# Side-chain swaps in a minibinder against a nucleoside 2-deoxyribosyltransferase

The target was a bacterial nucleoside 2-deoxyribosyltransferase, possibly a single domain of it. Its site lay mainly on two helical stretches that mixed charged and hydrophobic side chains.

Target sequence: MKIFISHKFRGADKADLRIKLGEISFILEKNGHQTILYFRDKENWQTRNFPPGKVIKEAFKEIRKCDAVLALIDHRETSEGMLLEIGYAKALDKKIILLISKNLPSPTLEAIADKVLKFSNLKDFDKKLKNYGN

Starting binder, 69 residues: MKKFSNLSKKERIKAIEEHFKEMMDDLRDIYKRKLKQTKDPKERKKLKKEFKDRAENQIEQYKYDLKQQ

The predicted pose of the binder on its target:
């Protein structure tokens, strides 16, 4: 599948985010998927301070080209950008995959997702991804 | 990156090794900076434990990745 990776950017530790998203994207690609990741692809792992309206419009363009959106839920705080991306993808009948840290329930997003992957570490995520067959 | 499934076994192993080195170097750099900014001995012990735990997880993933090739 071609997968758009949705994640919290504002307020995240950017160096930590790079490691986390680098690992997630590599796991997805090893399992035969292609990944679209704005922080990697458009910002080259650097903070560019693009206007929010431009960022979301570019995200919508990429989502239209994808088969799925994978949303990383690793913070308790609400991300407006992530909610807009998930809602847009849902309206386009794209597959919604939630990748959720075990201790962060998100009942509304879980109710509308096509797949919910709860994980404790990267090996656990990789195994669960293989078990679901892509 | 070129599709991983289109790589030879040798190329896949090289990609895994390069990815692991990059991620581990980044992890070391993060914790080196955090320790430079932290003076409290209790907080320094906590940071060293966090680094060890995260490094072990990355090593486990690396071993798993190699085993799958």
């Amino acid at each position: 599948m071609k997968i758009f990776i949705s994640h919290k950017f504002r307020g995240a530790d950017k160096a930590d985010l790079r490691i986390k998203l680098g690992e997630i994207s590599f796991i997805l690609e090893k399992n035969g998927h292609q990944t679209i990741l704005y922080f990697r692809d458009k910002e080259n792992w650097q903070t560019r301070n693009f206007p929010p309206g431009k960022v979301i419009k570019e995200a919508f363009k990429e989502i239209r080209k994808c088969d799925a959106v994978l949303a990383l839920i690793d913070h308790r705080e609400t991300s407006e950008g992530m909610l807009l991306e998930i809602g847009y993808a849902k309206a386009l009948d794209k597959k919604i995959i939630l990748l959720i840290s075990k201790n962060l329930p998100s009942p509304t997003l879980e109710a509308i997702a096509d797949k919910v992957l709860k994980f404790s570490n990267l090996k656990d995520f990789d195994k669960k991804l293989k078990n679901y067959g892509n | 990156m070129k599709k991983f499934s289109n790589l030879s076994k040798k190329e896949r192993i090289k990609a895994i090794e390069e990815h692991f080195k990059e991620m581990m170097d980044d992890l070391r750099d993060i914790y080196k900076r955090k320790l430079k900014q932290t003076k409290d001995p209790k907080e320094r012990k906590k940071l060293k434990k966090e680094f060890k735990d995260r490094a072990e997880n990355q090593i486990e993933q690396y071993k798993y990745d190699l085993k799958q090739q």

The binder's first helix lay along target A15, R18, I19, E23 and F26, and its second reached target I27, K30 and the stretch from L122 to K127. All structures and binding effects came from computational prediction, and none was measured. Each variant was built on and compared with the template, the best design up to that point.

## 1. N6->E and D26->Q

Together, N6->E and D26->Q appeared favorable to predicted binding. Binder position 6, in a loop, had no stable target contact either way. On the first helix, binder Q26 gave up the aspartate's salt bridge to target R18 but lay against both R18 and I19. The longer, neutral side chain may have fitted better, although neither swap was tested alone. Both entered the template.

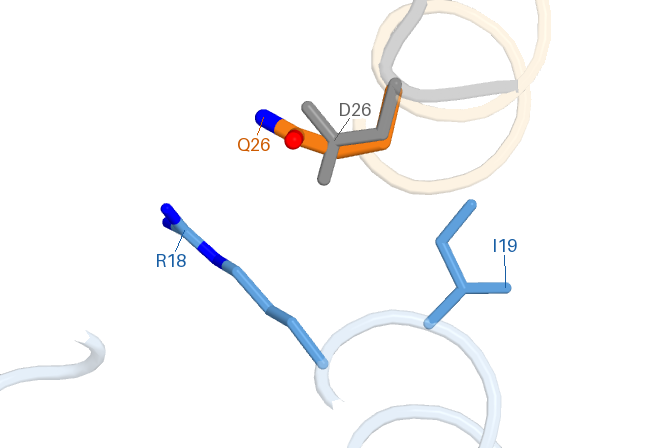
D26->Q beside target R18 and I19, with the old side chain gray, the new one orange and target residues blue. Throughout, dashed lines are the polar contacts of just the one model drawn; only those that persist from model to model count as bonds in the text.

## 2. L27->K, I30->V, E60->Q and D65->N

For L27->K, I30->V, E60->Q and D65->N combined, the predicted call was little change. Binder K27 still met target I19, while the shorter V30 only grazed target A15 and I19. Binder Q60 lost a faint contact with target K123. Binder N65 removed a like charge near target D126 but sacrificed the salt bridge to target K30. Gains and losses may have cancelled, and the template was retained.

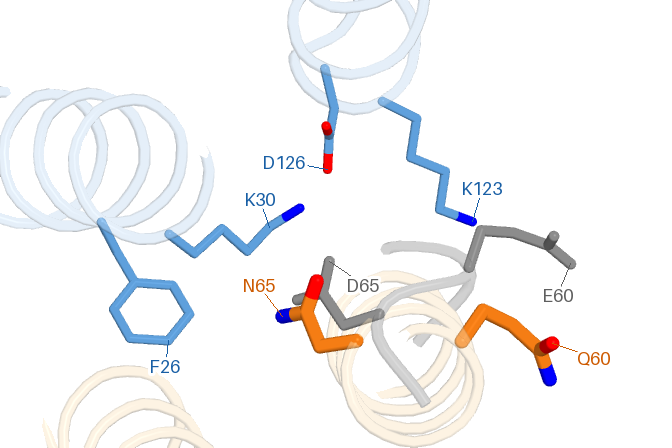
D65->N and E60->Q with target F26, K30, K123 and D126.

## 3. D65->Y

D65->Y counted as a predicted winner. On the binder's second helix, the aspartate had paired with target K30 while sitting close to the like-charged D126. The tyrosine hydrogen-bonded to target E23 and rested against E23, F26, I27 and K30. Binder Y64 and Q68 also gained hydrogen bonds, though M23 and Q61 lost contacts. A ring with a polar tip plausibly suited this partly hydrophobic patch, and the swap was kept.

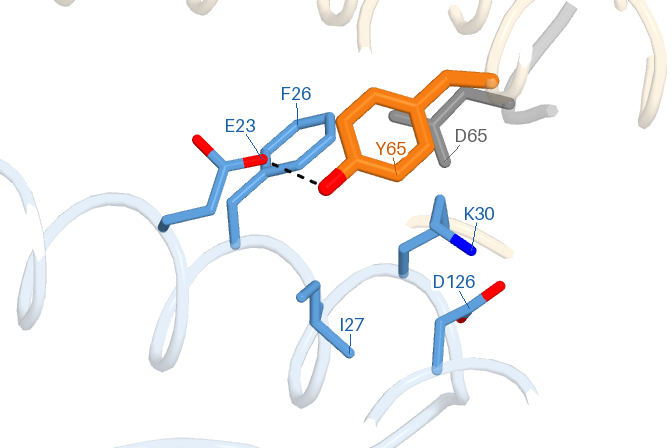
D65->Y among target E23, F26, I27, K30 and D126.

## 4. M23->Q

Placed in the template, M23->Q seemed favorable to modelled binding. The methionine, on the binder's first helix, had leaned against target I19 and G22. Glutamine stayed against I19 and added hydrogen bonds to its backbone and to target E23. The amide probably satisfied polar groups that methionine could not, and it was carried forward.

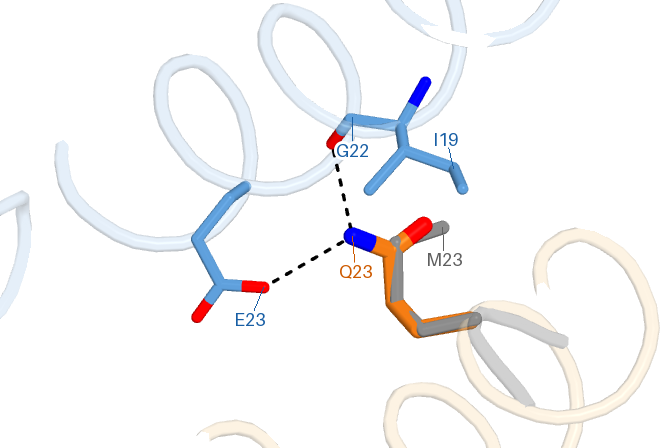
M23->Q beside target I19, G22 and E23.

## 5. K3->Q, F4->L, I16->Q and Y64->E

The predicted call on K3->Q, F4->L, I16->Q and Y64->E was sharply reduced binding. Binder Q3 only brushed the target, L4 met target F26, E29 and K30, and Q16 remained against F26. Binder E64 lost the tyrosine's contacts with target K123 and D126, including the hydrogen bond to D126. Replacing that ring with an acid near an aspartate was a plausible cause, but it was not isolated. The set was discarded.

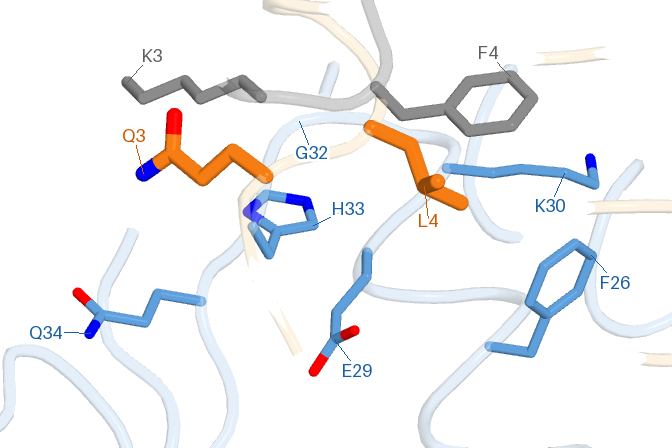
F4->L and K3->Q near target F26, E29, K30, G32, H33 and Q34.

## 6. A15->S and I30->L

The pair A15->S and I30->L rated as neutral for predicted binding. Binder position 15 only skimmed target F26 with either side chain. Binder L30 covered target A15, D16 and I19 as isoleucine had, consistent with an exchange between similar hydrophobic residues. Neither swap was adopted here.

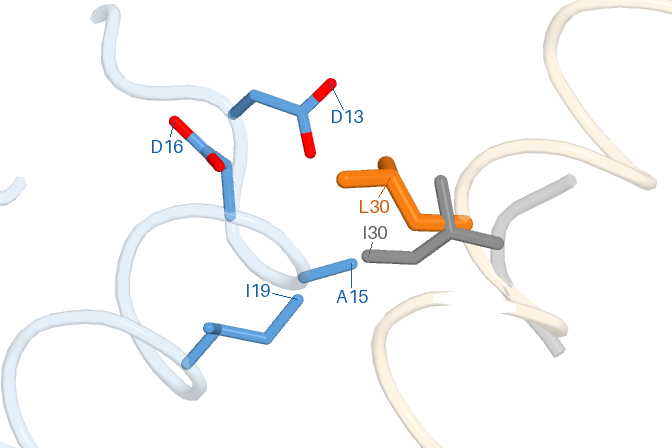
I30->L near target D13, A15, D16 and I19.

## 7. Q61->M

Q61->M appeared to favor binding in the model. In this template the glutamine, on the binder's second helix, made only glancing contact with target E23, L122 and K123. Methionine settled against L122 and K123. Its flexible, nonpolar chain likely suited the leucine and the hydrocarbon stem of the lysine. The swap joined the template.

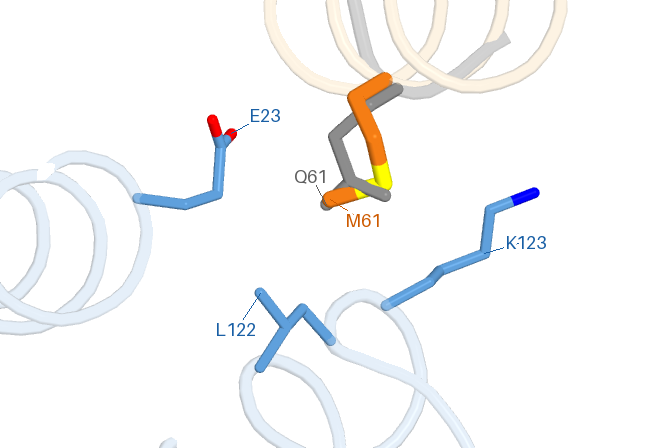
Q61->M with target E23, L122 and K123.

## 8. A15->S

For A15->S alone, the prediction was essentially unchanged binding. Both side chains sat at the interface margin, just within reach of target F26, and the added hydroxyl found no partner on the target. The template kept alanine.

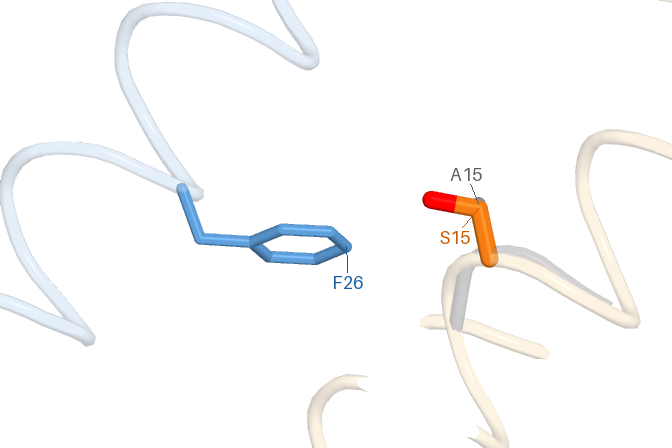
A15->S near target F26.

## 9. L7->M and K39->S

L7->M with K39->S came out neutral for expected binding. Both positions lay in binder loops and made no lasting target contact before or after, which probably explained the indifference. Neither swap was retained.

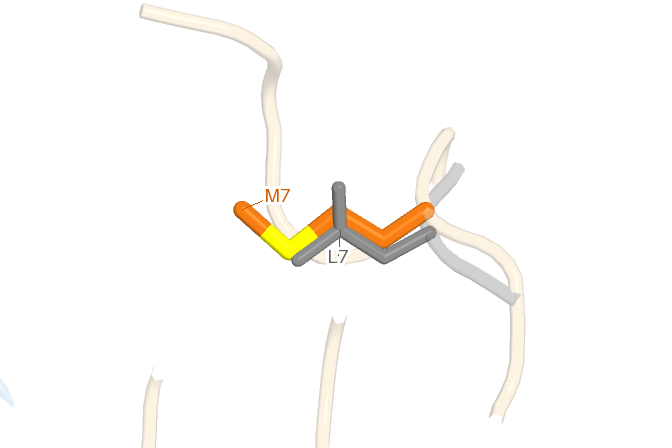
L7->M, with no target residue close enough to be drawn.

## 10. E60->D

In the template, E60->D seemed inconsequential for predicted binding. On the binder's second helix, the shorter acid turned a faint contact with target K123 into a salt bridge. Exposed ion pairs often yield little because water competes for both charges, which may have applied here. The template was unchanged.

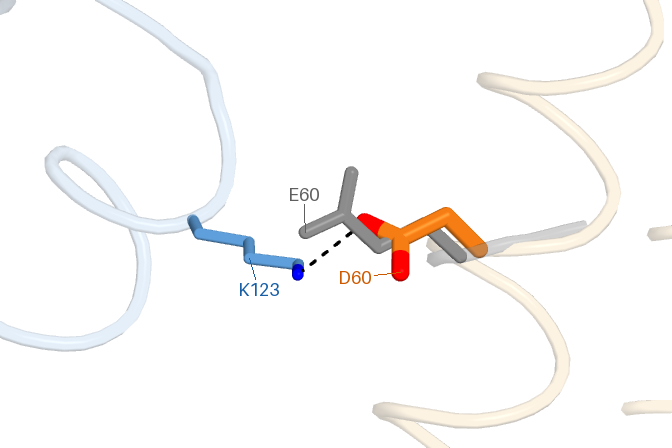
E60->D beside target K123.

## 11. H19->F

The predicted call on H19->F was a large reduction in binding. The histidine, on the binder's first helix, had hydrogen-bonded to target E23 and nestled against E23 and F26. Phenylalanine held no stable target contact, and binder Q23 and Y65 also lost their hydrogen bonds to E23. A ring lacking polar atoms apparently could not support that network. Histidine was retained.

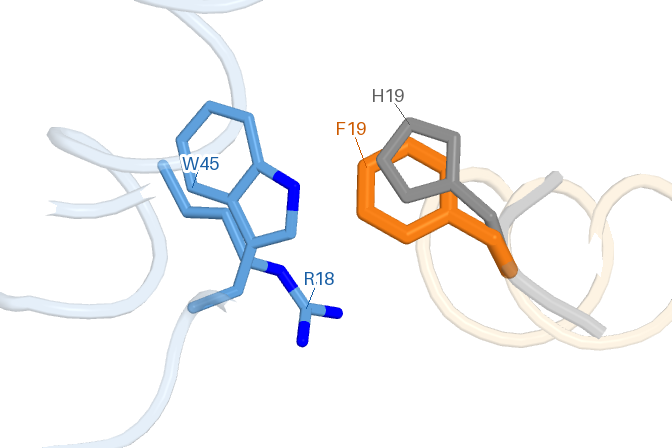
H19->F with target R18 and W45, the old binder being laid onto the new pose.

## 12. A15->I, E22->Y, Q23->Y and E60->R

A15->I, E22->Y, Q23->Y and E60->R together counted as a heavy loser for predicted binding. Binder I15 remained peripheral, and Y22 replaced the salt bridge to target R18 with a hydrogen bond. Binder Y23 still touched target I19 but lost the hydrogen bonds to its backbone and to target E23. Binder R60 made no stable contact, and F4 and I16 came away from target F26. The loss of polar anchors may have mattered, but no single swap could be blamed. None was kept.

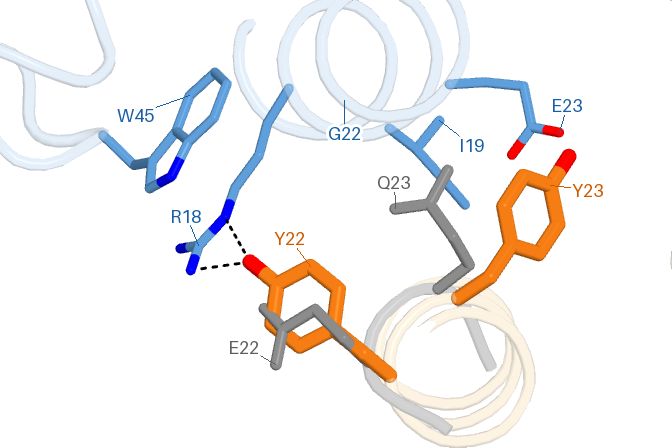
Q23->Y and E22->Y with target R18, I19, G22, E23 and W45.

## 13. H19->L

H19->L appeared unfavorable to computed binding. The binder's leucine preserved contact with target F26 but neither touched nor hydrogen-bonded to target E23. Hydrophobic contact alone seemed insufficient at this position, and the swap was dropped.

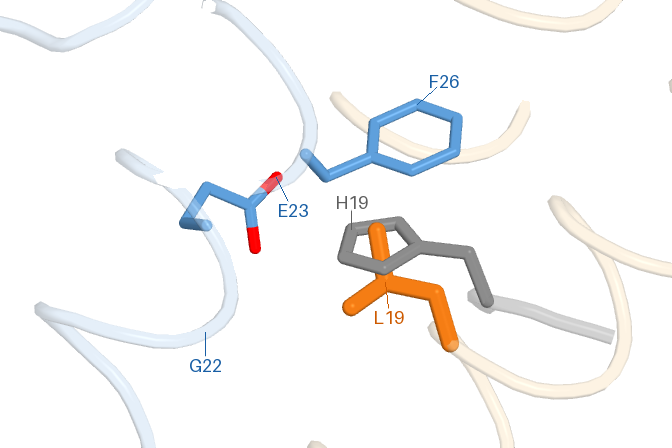
H19->L beside target G22, E23 and F26.

## 14. S5->T, D29->T, I30->L and E60->D

For S5->T, D29->T, I30->L and E60->D, the predicted call was enhanced binding. Binder T5 newly brushed target K30, N31 and G32, while position 29 stayed out of contact. Binder L30 reached target D16 as well as A15 and I19. Salt bridges formed from binder D60 to target K123 and from the unchanged binder R33 to target D13. I30->L and E60->D had appeared in neutral variants, so the gain may have come from the threonines or from the combination. All four entered the template.

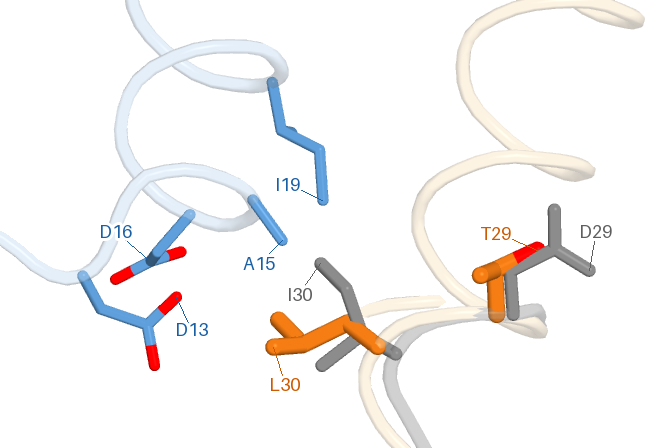
I30->L and D29->T near target D13, A15, D16 and I19.

## 15. H19->R

H19->R rated as a loser for modelled binding. The binder's arginine stayed against target E23 and F26, formed a salt bridge with E23 and hydrogen-bonded to the backbone of target G22. However, binder I16, Q23 and L30 lost contact with target F26, I19 and A15, respectively. The long side chain may have disturbed the seating of the first helix. It was not adopted.

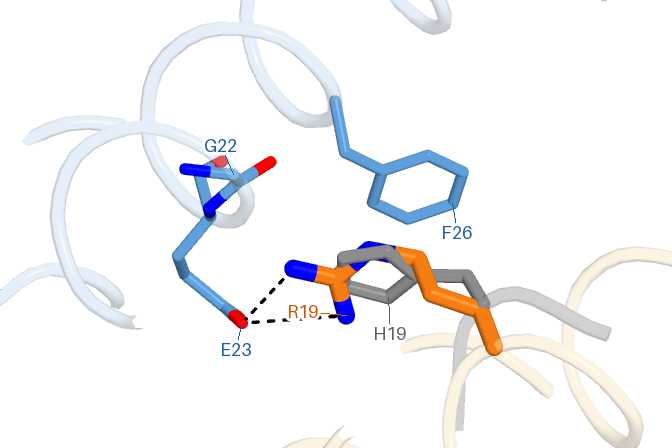
H19->R beside target G22, E23 and F26.

## 16. H19->F

Placed in the updated template, H19->F seemed strongly unfavorable to predicted binding. This time the ring lay against target G22, E23 and F26, yet the hydrogen bonds to E23 from binder positions 19, 23 and 65 were again absent. The salt bridge from binder D60 to target K123 also disappeared. Filling the space apparently did not replace histidine's polar role, and the template stood.

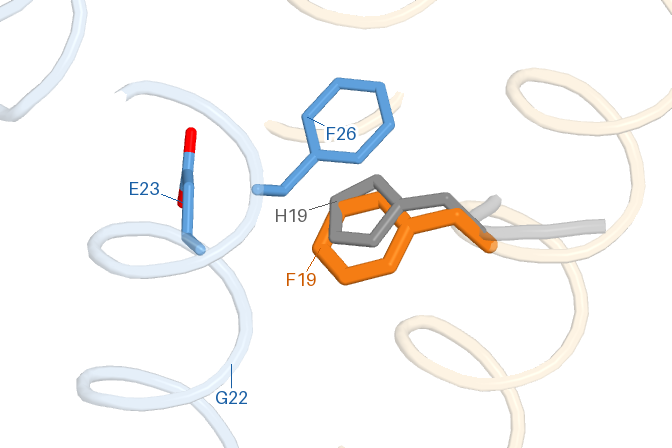
H19->F beside target G22, E23 and F26.

## Final design and preferences of the site

Variant 14 was the best overall, with a confidently modelled interface and far better predicted binding than the start. It carried S5->T, N6->E, M23->Q, D26->Q, D29->T, I30->L, E60->D, Q61->M and D65->Y.

Final binder: MKKFTELSKKERIKAIEEHFKEQMDQLRTLYKRKLKQTKDPKERKKLKKEFKDRAENQIDMYKYYLKQQ

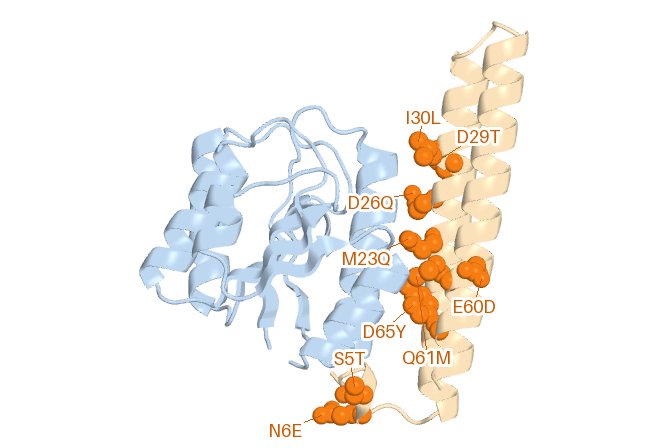
The final complex, with the target pale blue, the binder pale orange and side chains that differ from the start as orange spheres.

The predictions favored surrounding target E23 with hydrogen-bonding side chains: binder H19, Q23 and Y65. Histidine, compact and polar, outperformed every replacement tried at position 19. Around this center they favored nonpolar cover, with binder M61 against target L122 and K123 and the Y65 ring over target F26 and I27. Binder F4 and I16 also met target F26, and Q26, L27 and L30 covered target I19, although their separate contributions were not established.

Binder E22, R33, R54 and D60 paired with target R18, D13, D16 and K123, respectively, but an added salt bridge did not by itself ensure a predicted gain. The predictions argued against phenylalanine, leucine or arginine at binder position 19 and, less specifically, against combinations that removed Y64 or put tyrosines at positions 22 and 23. Above all, they favored keeping the hydrogen bonds to target E23 while covering the hydrophobic surface beside it.